# Shaping an antibody interface against a DUF427 protein

The target is a DUF427 domain-containing protein from Alphaproteobacteria.

Target sequence: MFVASLGDTVIAKSEDCLVIENNIYFPENDVKTEYLFQTETLTRCPWKGMATYFDIKTMENSVKDGAWSYLRPKSKAKRIKGHIAFWKDVVVKELPAN

Starting antibody Fv, with each chain numbered sequentially: VH: QVQLVQSGAEVKKPGASVKVSCKASGYTFTDDDIQWVRQAPGQGLEWMGEIVPGVNSIEYTENFKDRVTMTRDTSTSTVYMELSSLRSEDTAVYYCARGLSYTRGKVSKDVWGQGTLVTVSS VL: DIQMTQSPSSLSASVGDRVTITCGASENIEYALNWYQQKPGKAPKLLIYGAKKLYDGVPSRFSGSGSGTDFTLTISSLQPEDFATYYCQNALSPVSTFGQGTKVEIK

In silico complex, binder last:
Amino acid sequence: MFVASLGDTVIAKSEDCLVIENNIYFPENDVKTEYLFQTETLTRCPWKGMATYFDIKTMENSVKDGAWSYLRPKSKAKRIKGHIAFWKDVVVKELPAN
Amino acid sequence: QVQLVQSGAEVKKPGASVKVSCKASGYTFTDDDIQWVRQAPGQGLEWMGEIVPGVNSIEYTENFKDRVTMTRDTSTSTVYMELSSLRSEDTAVYYCARGLSYTRGKVSKDVWGQGTLVTVSS
Amino acid sequence: DIQMTQSPSSLSASVGDRVTITCGASENIEYALNWYQQKPGKAPKLLIYGAKKLYDGVPSRFSGSGSGTDFTLTISSLQPEDFATYYCQNALSPVSTFGQGTKVEIK
């Protein structure tokens, strides 16, 4: 299980994440999208396609372009469609197994 | 230097196939995609498809999906575009181009091959 | 596949003129739009990527604007070397398309 947090605020929590190139991709339904605001920032990965970016805004913290998603991934990356990954000040931790 | 060098001009009859090569140099061939774009005489640019050599991921437009085949040879850093069942309207210059890779603050170099004229004469 | 429609198909202008070219997408492509310049007998050259970002080495008289379905390329003061054909490209994955082109000619 993975948890993404900005400060003390949990932004996402999921048992169904995908791990691709050391990035943790959360299913959209497991993300608190009320904290995410799409920006005009785009990046292009040759094999994943165009990544859309989001500002993250909580009551106490904000991060510009702190999340990205491949809304229209290329064929080899279909599985990450609509999944959300985080970086910058967003901390992603795996919950301990016993 | 990043370069894309294409095979030479070809003359074909209707119904034949043509295979155009595009050899990449000056960058890591497996890191980027290569797109194919054609231009008929006096006409605009027409995107045909792309290949990502490193993962062999291929996309075609609807217009070409039944007649085009893209392949690559990683040992020679070369991609190929084969167009079958040629018609006179397929007469065009065929370009390969490096796909843009960009992150915030950086963009890959825009590089096009020199173009390959394919003439389909009846 | 997303259709890209440029307007006008051609225009005549003088050196020093301000030129605007529009590009319409049949679906929302966000900011995933490139602009290219092509001279006769040459491969296209990138001017603008991501709707408004200027490619390295391109003169600042070129600018791009718009998002979603409506985009504009502007040349603030046309120079002799700017007489060419201009294309927009939908760069939204997985499939791309070009507009039909806009020829800018000497008046």

All structures and binding outcomes here are computed predictions, not measurements.

## Around target W87, P46 and L42

The first design, heavy-chain F29I + N56D + R104I, leaves predicted binding essentially unchanged. Heavy-chain R104 rests against target W87, while isoleucine also reaches target T41 and Y53. Neither residue at heavy-chain 29 holds a contact, and position 56 only grazes target K76 either way. The broader packing brings no net benefit in this combination, so the starting antibody remains the current lead.

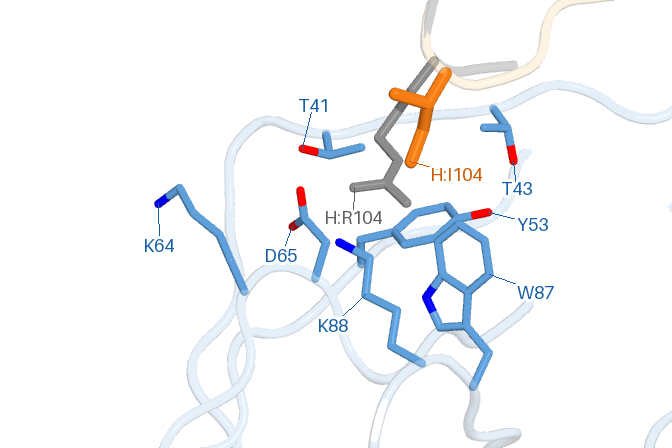
Heavy-chain R104I near target T41, Y53 and W87, with the old side chain gray, the new one orange and target residues blue. Dashes in these pictures mark polar contacts in a single prediction; a bond that most other predictions lack is treated as absent in the text.

Heavy-chain D32Y ranks about the same as the current lead and is not kept. Aspartate and tyrosine both merely brush target P46, suggesting that the ring finds little to rest on.

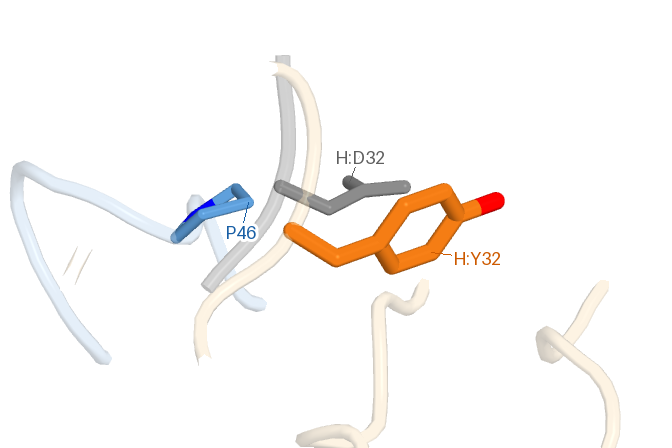
Heavy-chain D32Y beside target P46.

With light-chain Y31H, predicted binding is unchanged. Tyrosine lies against target E40 and L42, whereas the smaller histidine keeps only E40. New packing elsewhere, on target W47 and M50, may offset that loss. The tyrosine stays.

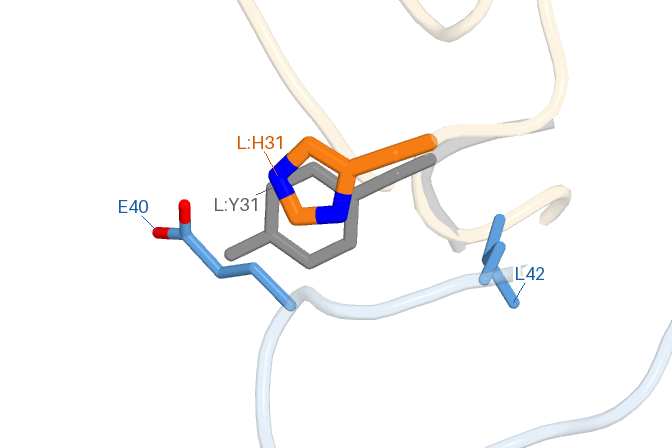
Light-chain Y31H with target E40 and L42.

Heavy-chain V52K + light-chain A32L + light-chain L92D ranks far worse and is dropped. In the current lead, heavy-chain V52 sits on target P46 and W47, light-chain A32 skims target L42 and M50, and light-chain L92 leans on target R72. The variant cannot be placed reliably, so its contacts are unknown. Putting charges at nonpolar packing positions is one plausible cause.

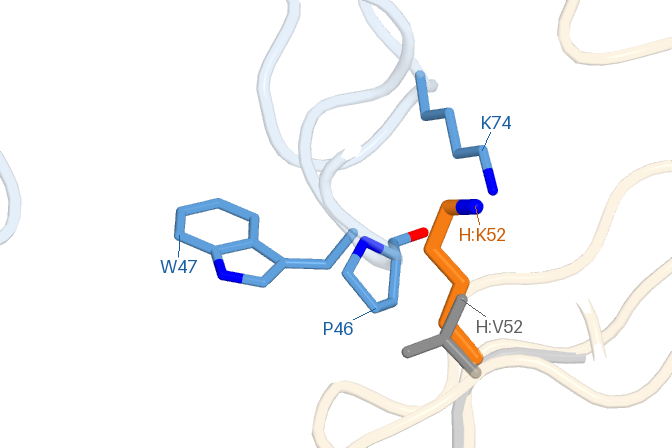
Heavy-chain V52K, laid onto the earlier design's pose, near target P46, W47 and K74.

Heavy-chain D32W is expected to leave affinity much as it is, and is not adopted. Even tryptophan scarcely reaches target P46, which suggests that this position lies at the rim of the interface.

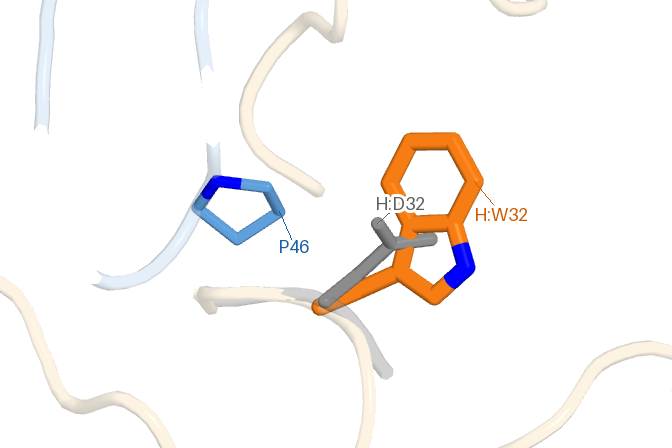
Heavy-chain D32W beside target P46.

## Around target M50 and the loop from L71 to K76

Predicted binding is sharply reduced by heavy-chain S57R + heavy-chain L100I + light-chain Y31V, so the current lead stands. Beforehand, heavy-chain S57 touches target K76, the backbone of heavy-chain L100 hydrogen-bonds to target R44, and light-chain Y31 covers target E40 and L42. No dependable arrangement emerges for the variant. An arginine beside target K76 could be repelled, but this design does not isolate that effect.

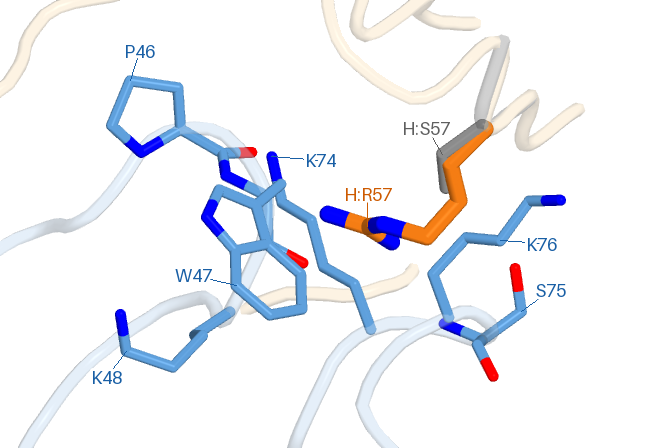
Heavy-chain S57R, laid onto the earlier design's pose, near target W47, K74, S75 and K76.

Heavy-chain I58T + heavy-chain S101I + light-chain L92F is expected to enhance affinity and becomes the current lead. In CDR-L3, light-chain L92 meets only target R72, but phenylalanine spreads across target M50, T52, L71 and R72. The heavy-chain contacts change little: position 58 still grazes target S75, and 101 still rests on target P46. Light-chain E30 trades its hydrogen bond to target T52 for packing. A flat ring covering a largely nonpolar patch is an attractive explanation, although the gain belongs to the substitutions together.

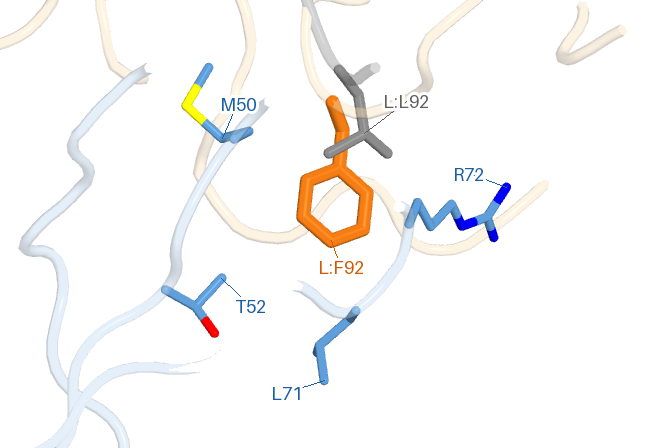
Light-chain L92F with target M50, T52, L71 and R72.

Heavy-chain G99Y + heavy-chain L100W + light-chain S93Y ranks worse and is set aside. Each larger residue gains contact: heavy-chain Y99 presses on target R44, heavy-chain W100 on target R44 and M50, and light-chain Y93 hydrogen-bonds to target R72. However, heavy-chain Y102 loses its packing on target R44 and M50, and light-chain E27 loses its salt bridge to target R72. The added bulk appears to displace more useful interactions.

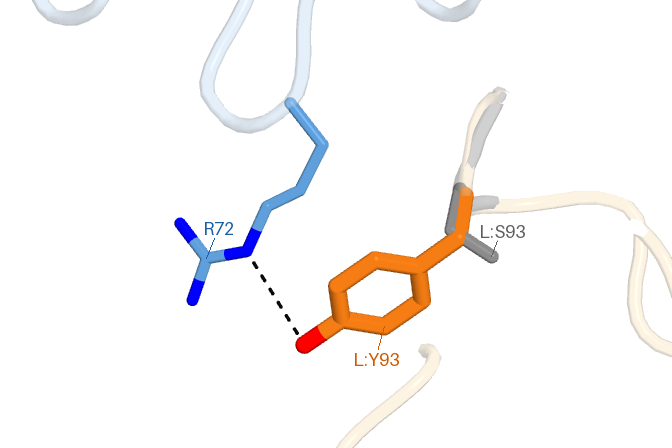
Light-chain S93Y beside target R72.

For heavy-chain E50W + V55Y + L100Y, predicted binding is reduced, and the current lead is retained. Heavy-chain E50 forms salt bridges with target R44 and K74, whereas tryptophan only lies against them. Heavy-chain Y55 adds a hydrogen bond to target W47, and heavy-chain Y100 preserves the backbone bond to target R44. The lost charge pairing may outweigh what is added.

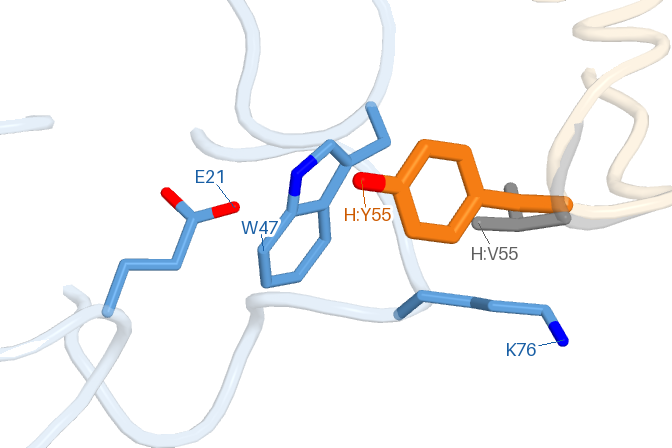
Heavy-chain V55Y with target E21, W47 and K76.

Heavy-chain V55K + heavy-chain L100Y + light-chain F92P is expected to reduce affinity and is not carried forward. Proline at light-chain 92 gives up the ring's hold on target M50, T52, L71 and R72, leaving only glancing contacts. Heavy-chain K55 no longer packs against target K76, though its backbone bond survives, as does that of heavy-chain 100 to target R44. Uncovering the nonpolar patch probably contributes.

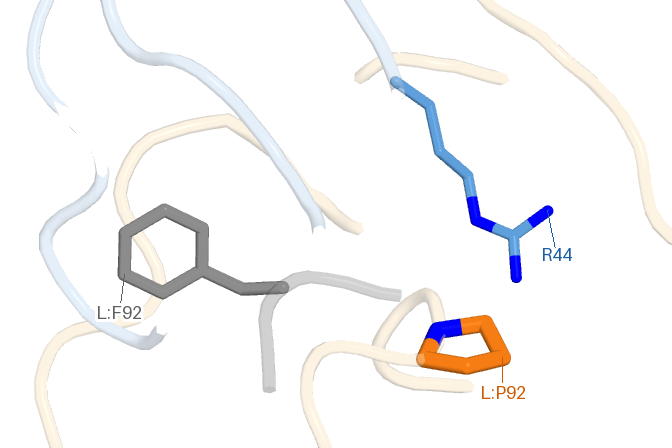
Light-chain F92P near target R44, with the old binder laid onto the new pose.

## Around target R44

Heavy-chain E50K + light-chain K52S + light-chain S93L ranks far worse and is discarded. The substitutions remove the side chains that bridge heavy-chain 50 to target R44 and K74, and light-chain 52 to target E40. Light-chain S93 only brushes target R72 in the current lead. The new complex is too uncertain to read, but lysine facing arginine and lysine would be expected to turn attraction into repulsion.

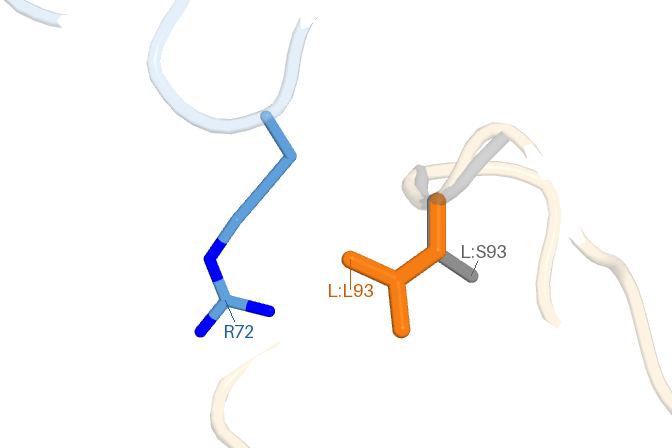
Light-chain S93L beside target R72.

Heavy-chain L100I alone leaves predicted binding unchanged, and leucine stays. Both residues bond to target R44 through the backbone, so side-chain branching seems unimportant. This substitution by itself is therefore unlikely to explain the steep fall when it accompanies heavy-chain S57R and light-chain Y31V.

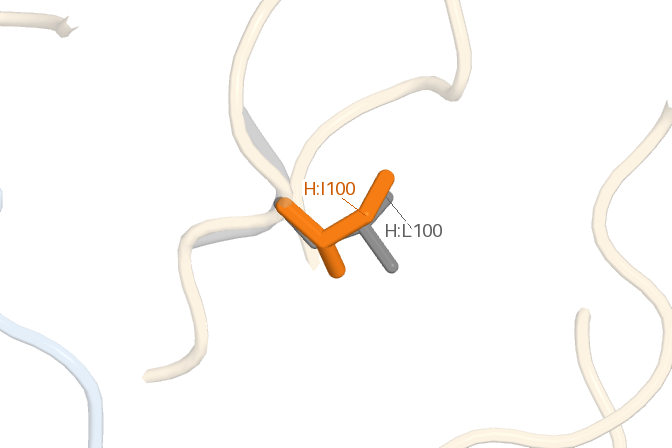
Heavy-chain L100I, with no target residue close enough to be drawn.

With light-chain A91E, predicted binding is improved, and this design becomes the current lead. Alanine hardly reaches target M50, while the longer, negatively charged glutamate forms a salt bridge with target R44. Light-chain E30 also recovers its hydrogen bond to target T52. Because the substitution is made alone, it earns the credit, most likely by complementing the arginine's positive charge.

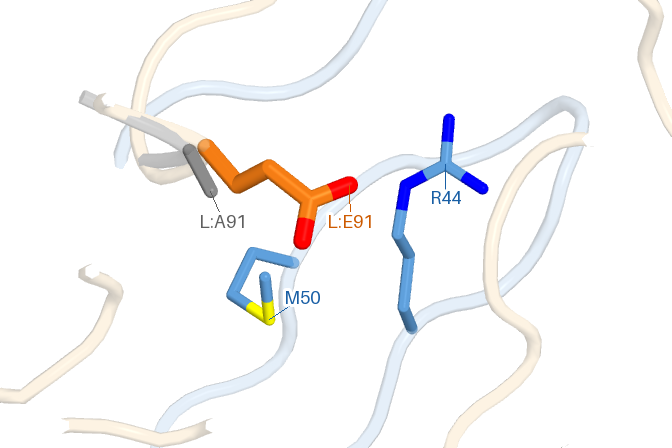
Light-chain A91E with target R44 and M50.

Light-chain L33V ranks level with the current lead and is not kept. Neither side chain makes a lasting contact with the target, consistent with the lack of effect.

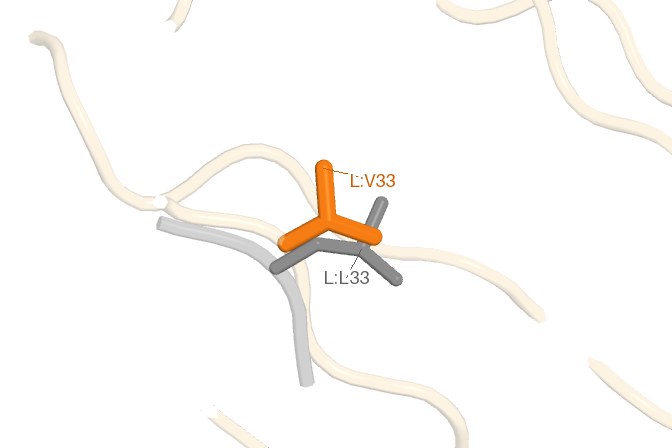
Light-chain L33V, with no target residue close enough to be drawn.

## The surfaces facing CDR-H3, CDR-L3 and CDR-H2

Heavy-chain Y102D + light-chain N28G + light-chain F92W is expected to reduce affinity, so the current lead holds. Heavy-chain Y102 lies across target L42, T43, R44 and M50; aspartate retains only the backbone hydrogen bond to R44. Light-chain W92 covers much the same patch as phenylalanine, and light-chain 28 has no steady contact before or after. Loss of the tyrosine ring is the likeliest cause, though heavy-chain D33 also loses its salt bridge to target K74.

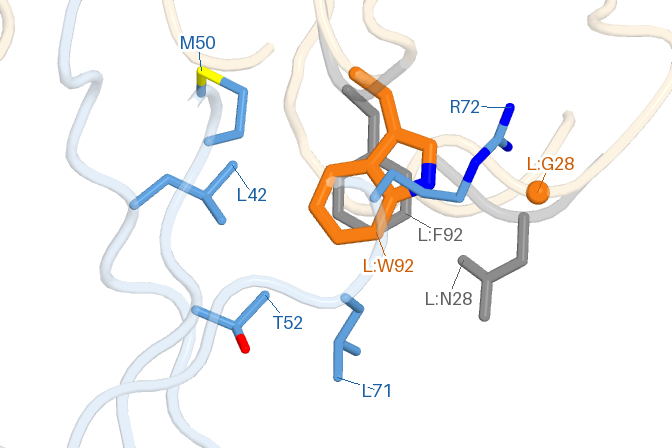
Light-chain F92W + N28G, with target L42, M50, T52, L71 and R72.

Heavy-chain I101S + heavy-chain R104I + light-chain F92L ranks worse and is dropped. Heavy-chain I104 settles on target T41, Y53 and W87, where arginine only skims T43 and W87. Meanwhile, light-chain L92 retreats to target R72 alone, and heavy-chain S101 still touches target P46. Positions 92 and 101 both return to their starting residues here, supporting the inference that light-chain F92, heavy-chain I101 or both matter.

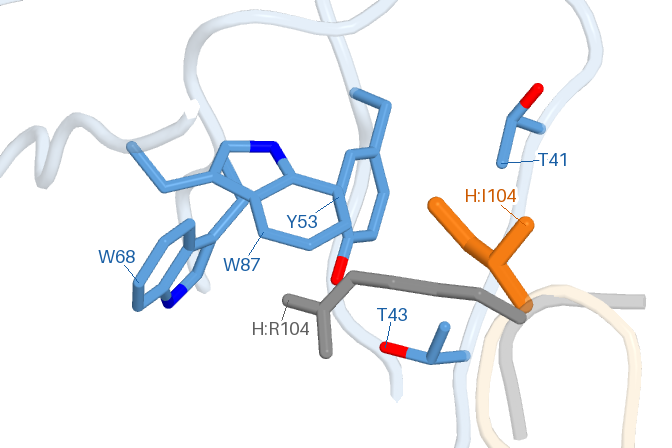
Heavy-chain R104I with target T41, T43, Y53 and W87.

Predicted binding is unchanged by heavy-chain V52F, which is not adopted. Valine and phenylalanine both rest on target P46 and W47, so the site seems to accept a larger nonpolar group without rewarding it.

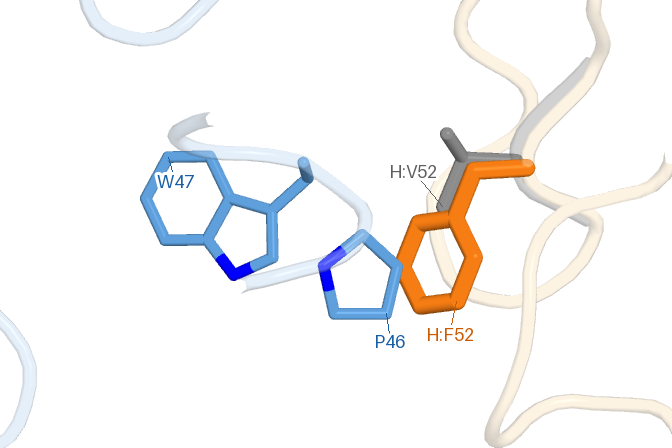
Heavy-chain V52F with target P46 and W47.

Heavy-chain D32Y + V52T + R104I ranks better and becomes the current lead. Threonine, similar in shape to valine, keeps heavy-chain 52 against target P46 and W47 and adds a hydrogen bond to the P46 backbone. Heavy-chain I104 again covers target T41, Y53 and W87, while heavy-chain Y32 only grazes target P46. In earlier backgrounds D32Y is neutral, and designs containing R104I are neutral or worse. That makes the new hydrogen bond a reasonable candidate for the gain, but no design isolates it.

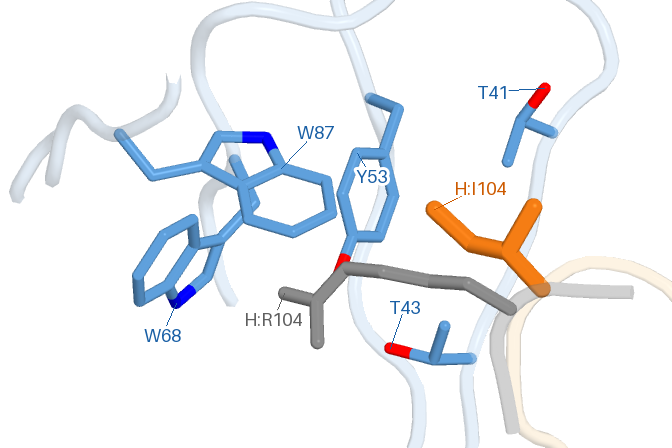
Heavy-chain R104I among target T41, T43, Y53, W68 and W87.

## The whole interface

The best design overall carries heavy-chain D32Y + V52T + I58T + S101I + R104I and light-chain A91E + L92F. It ranks far better than the starting antibody, and its interface is predicted with confidence.

Final sequence: VH: QVQLVQSGAEVKKPGASVKVSCKASGYTFTDYDIQWVRQAPGQGLEWMGEITPGVNSTEYTENFKDRVTMTRDTSTSTVYMELSSLRSEDTAVYYCARGLIYTIGKVSKDVWGQGTLVTVSS VL: DIQMTQSPSSLSASVGDRVTITCGASENIEYALNWYQQKPGKAPKLLIYGAKKLYDGVPSRFSGSGSGTDFTLTISSLQPEDFATYYCQNEFSPVSTFGQGTKVEIK

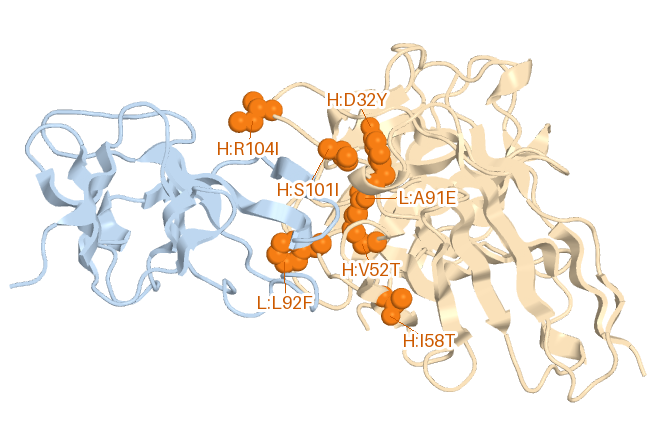
The whole final complex, with the target pale blue, the binder pale orange and side chains that differ from the start as orange spheres.

The predictions favor acidic side chains facing this target's basic residues. Heavy-chain D33 pairs with target R44 and K74, heavy-chain E50 with target K74, light-chain E91 with target R44, and light-chain E27 with target R72. Of these, light-chain E91 has the most direct support. Light-chain K52 supplies the opposite charge for target E40.

Around those charges, the predictions favor aromatic rings at heavy-chain 102, over target T43, R44 and M50, and at light-chain 92, over target L71 and R72. With less certainty, they favor threonine at heavy-chain 52 and isoleucine at heavy-chain 101, both beside target P46, and isoleucine at heavy-chain 104 against target Y53 and W87. The backbones of heavy-chain 100 and 102 hold target R44 through hydrogen bonds.

The changes to avoid are inferred from combined substitutions: removing the acid at heavy-chain 50, placing positive charges at heavy-chain 50, 52, 55 or 57, stripping the rings from heavy-chain 102 or light-chain 92, and crowding heavy-chain 99 and 100 with large aromatics. Added bulk alone is not predicted to help; the favored side chains match the local charge and shape while leaving their neighbors room.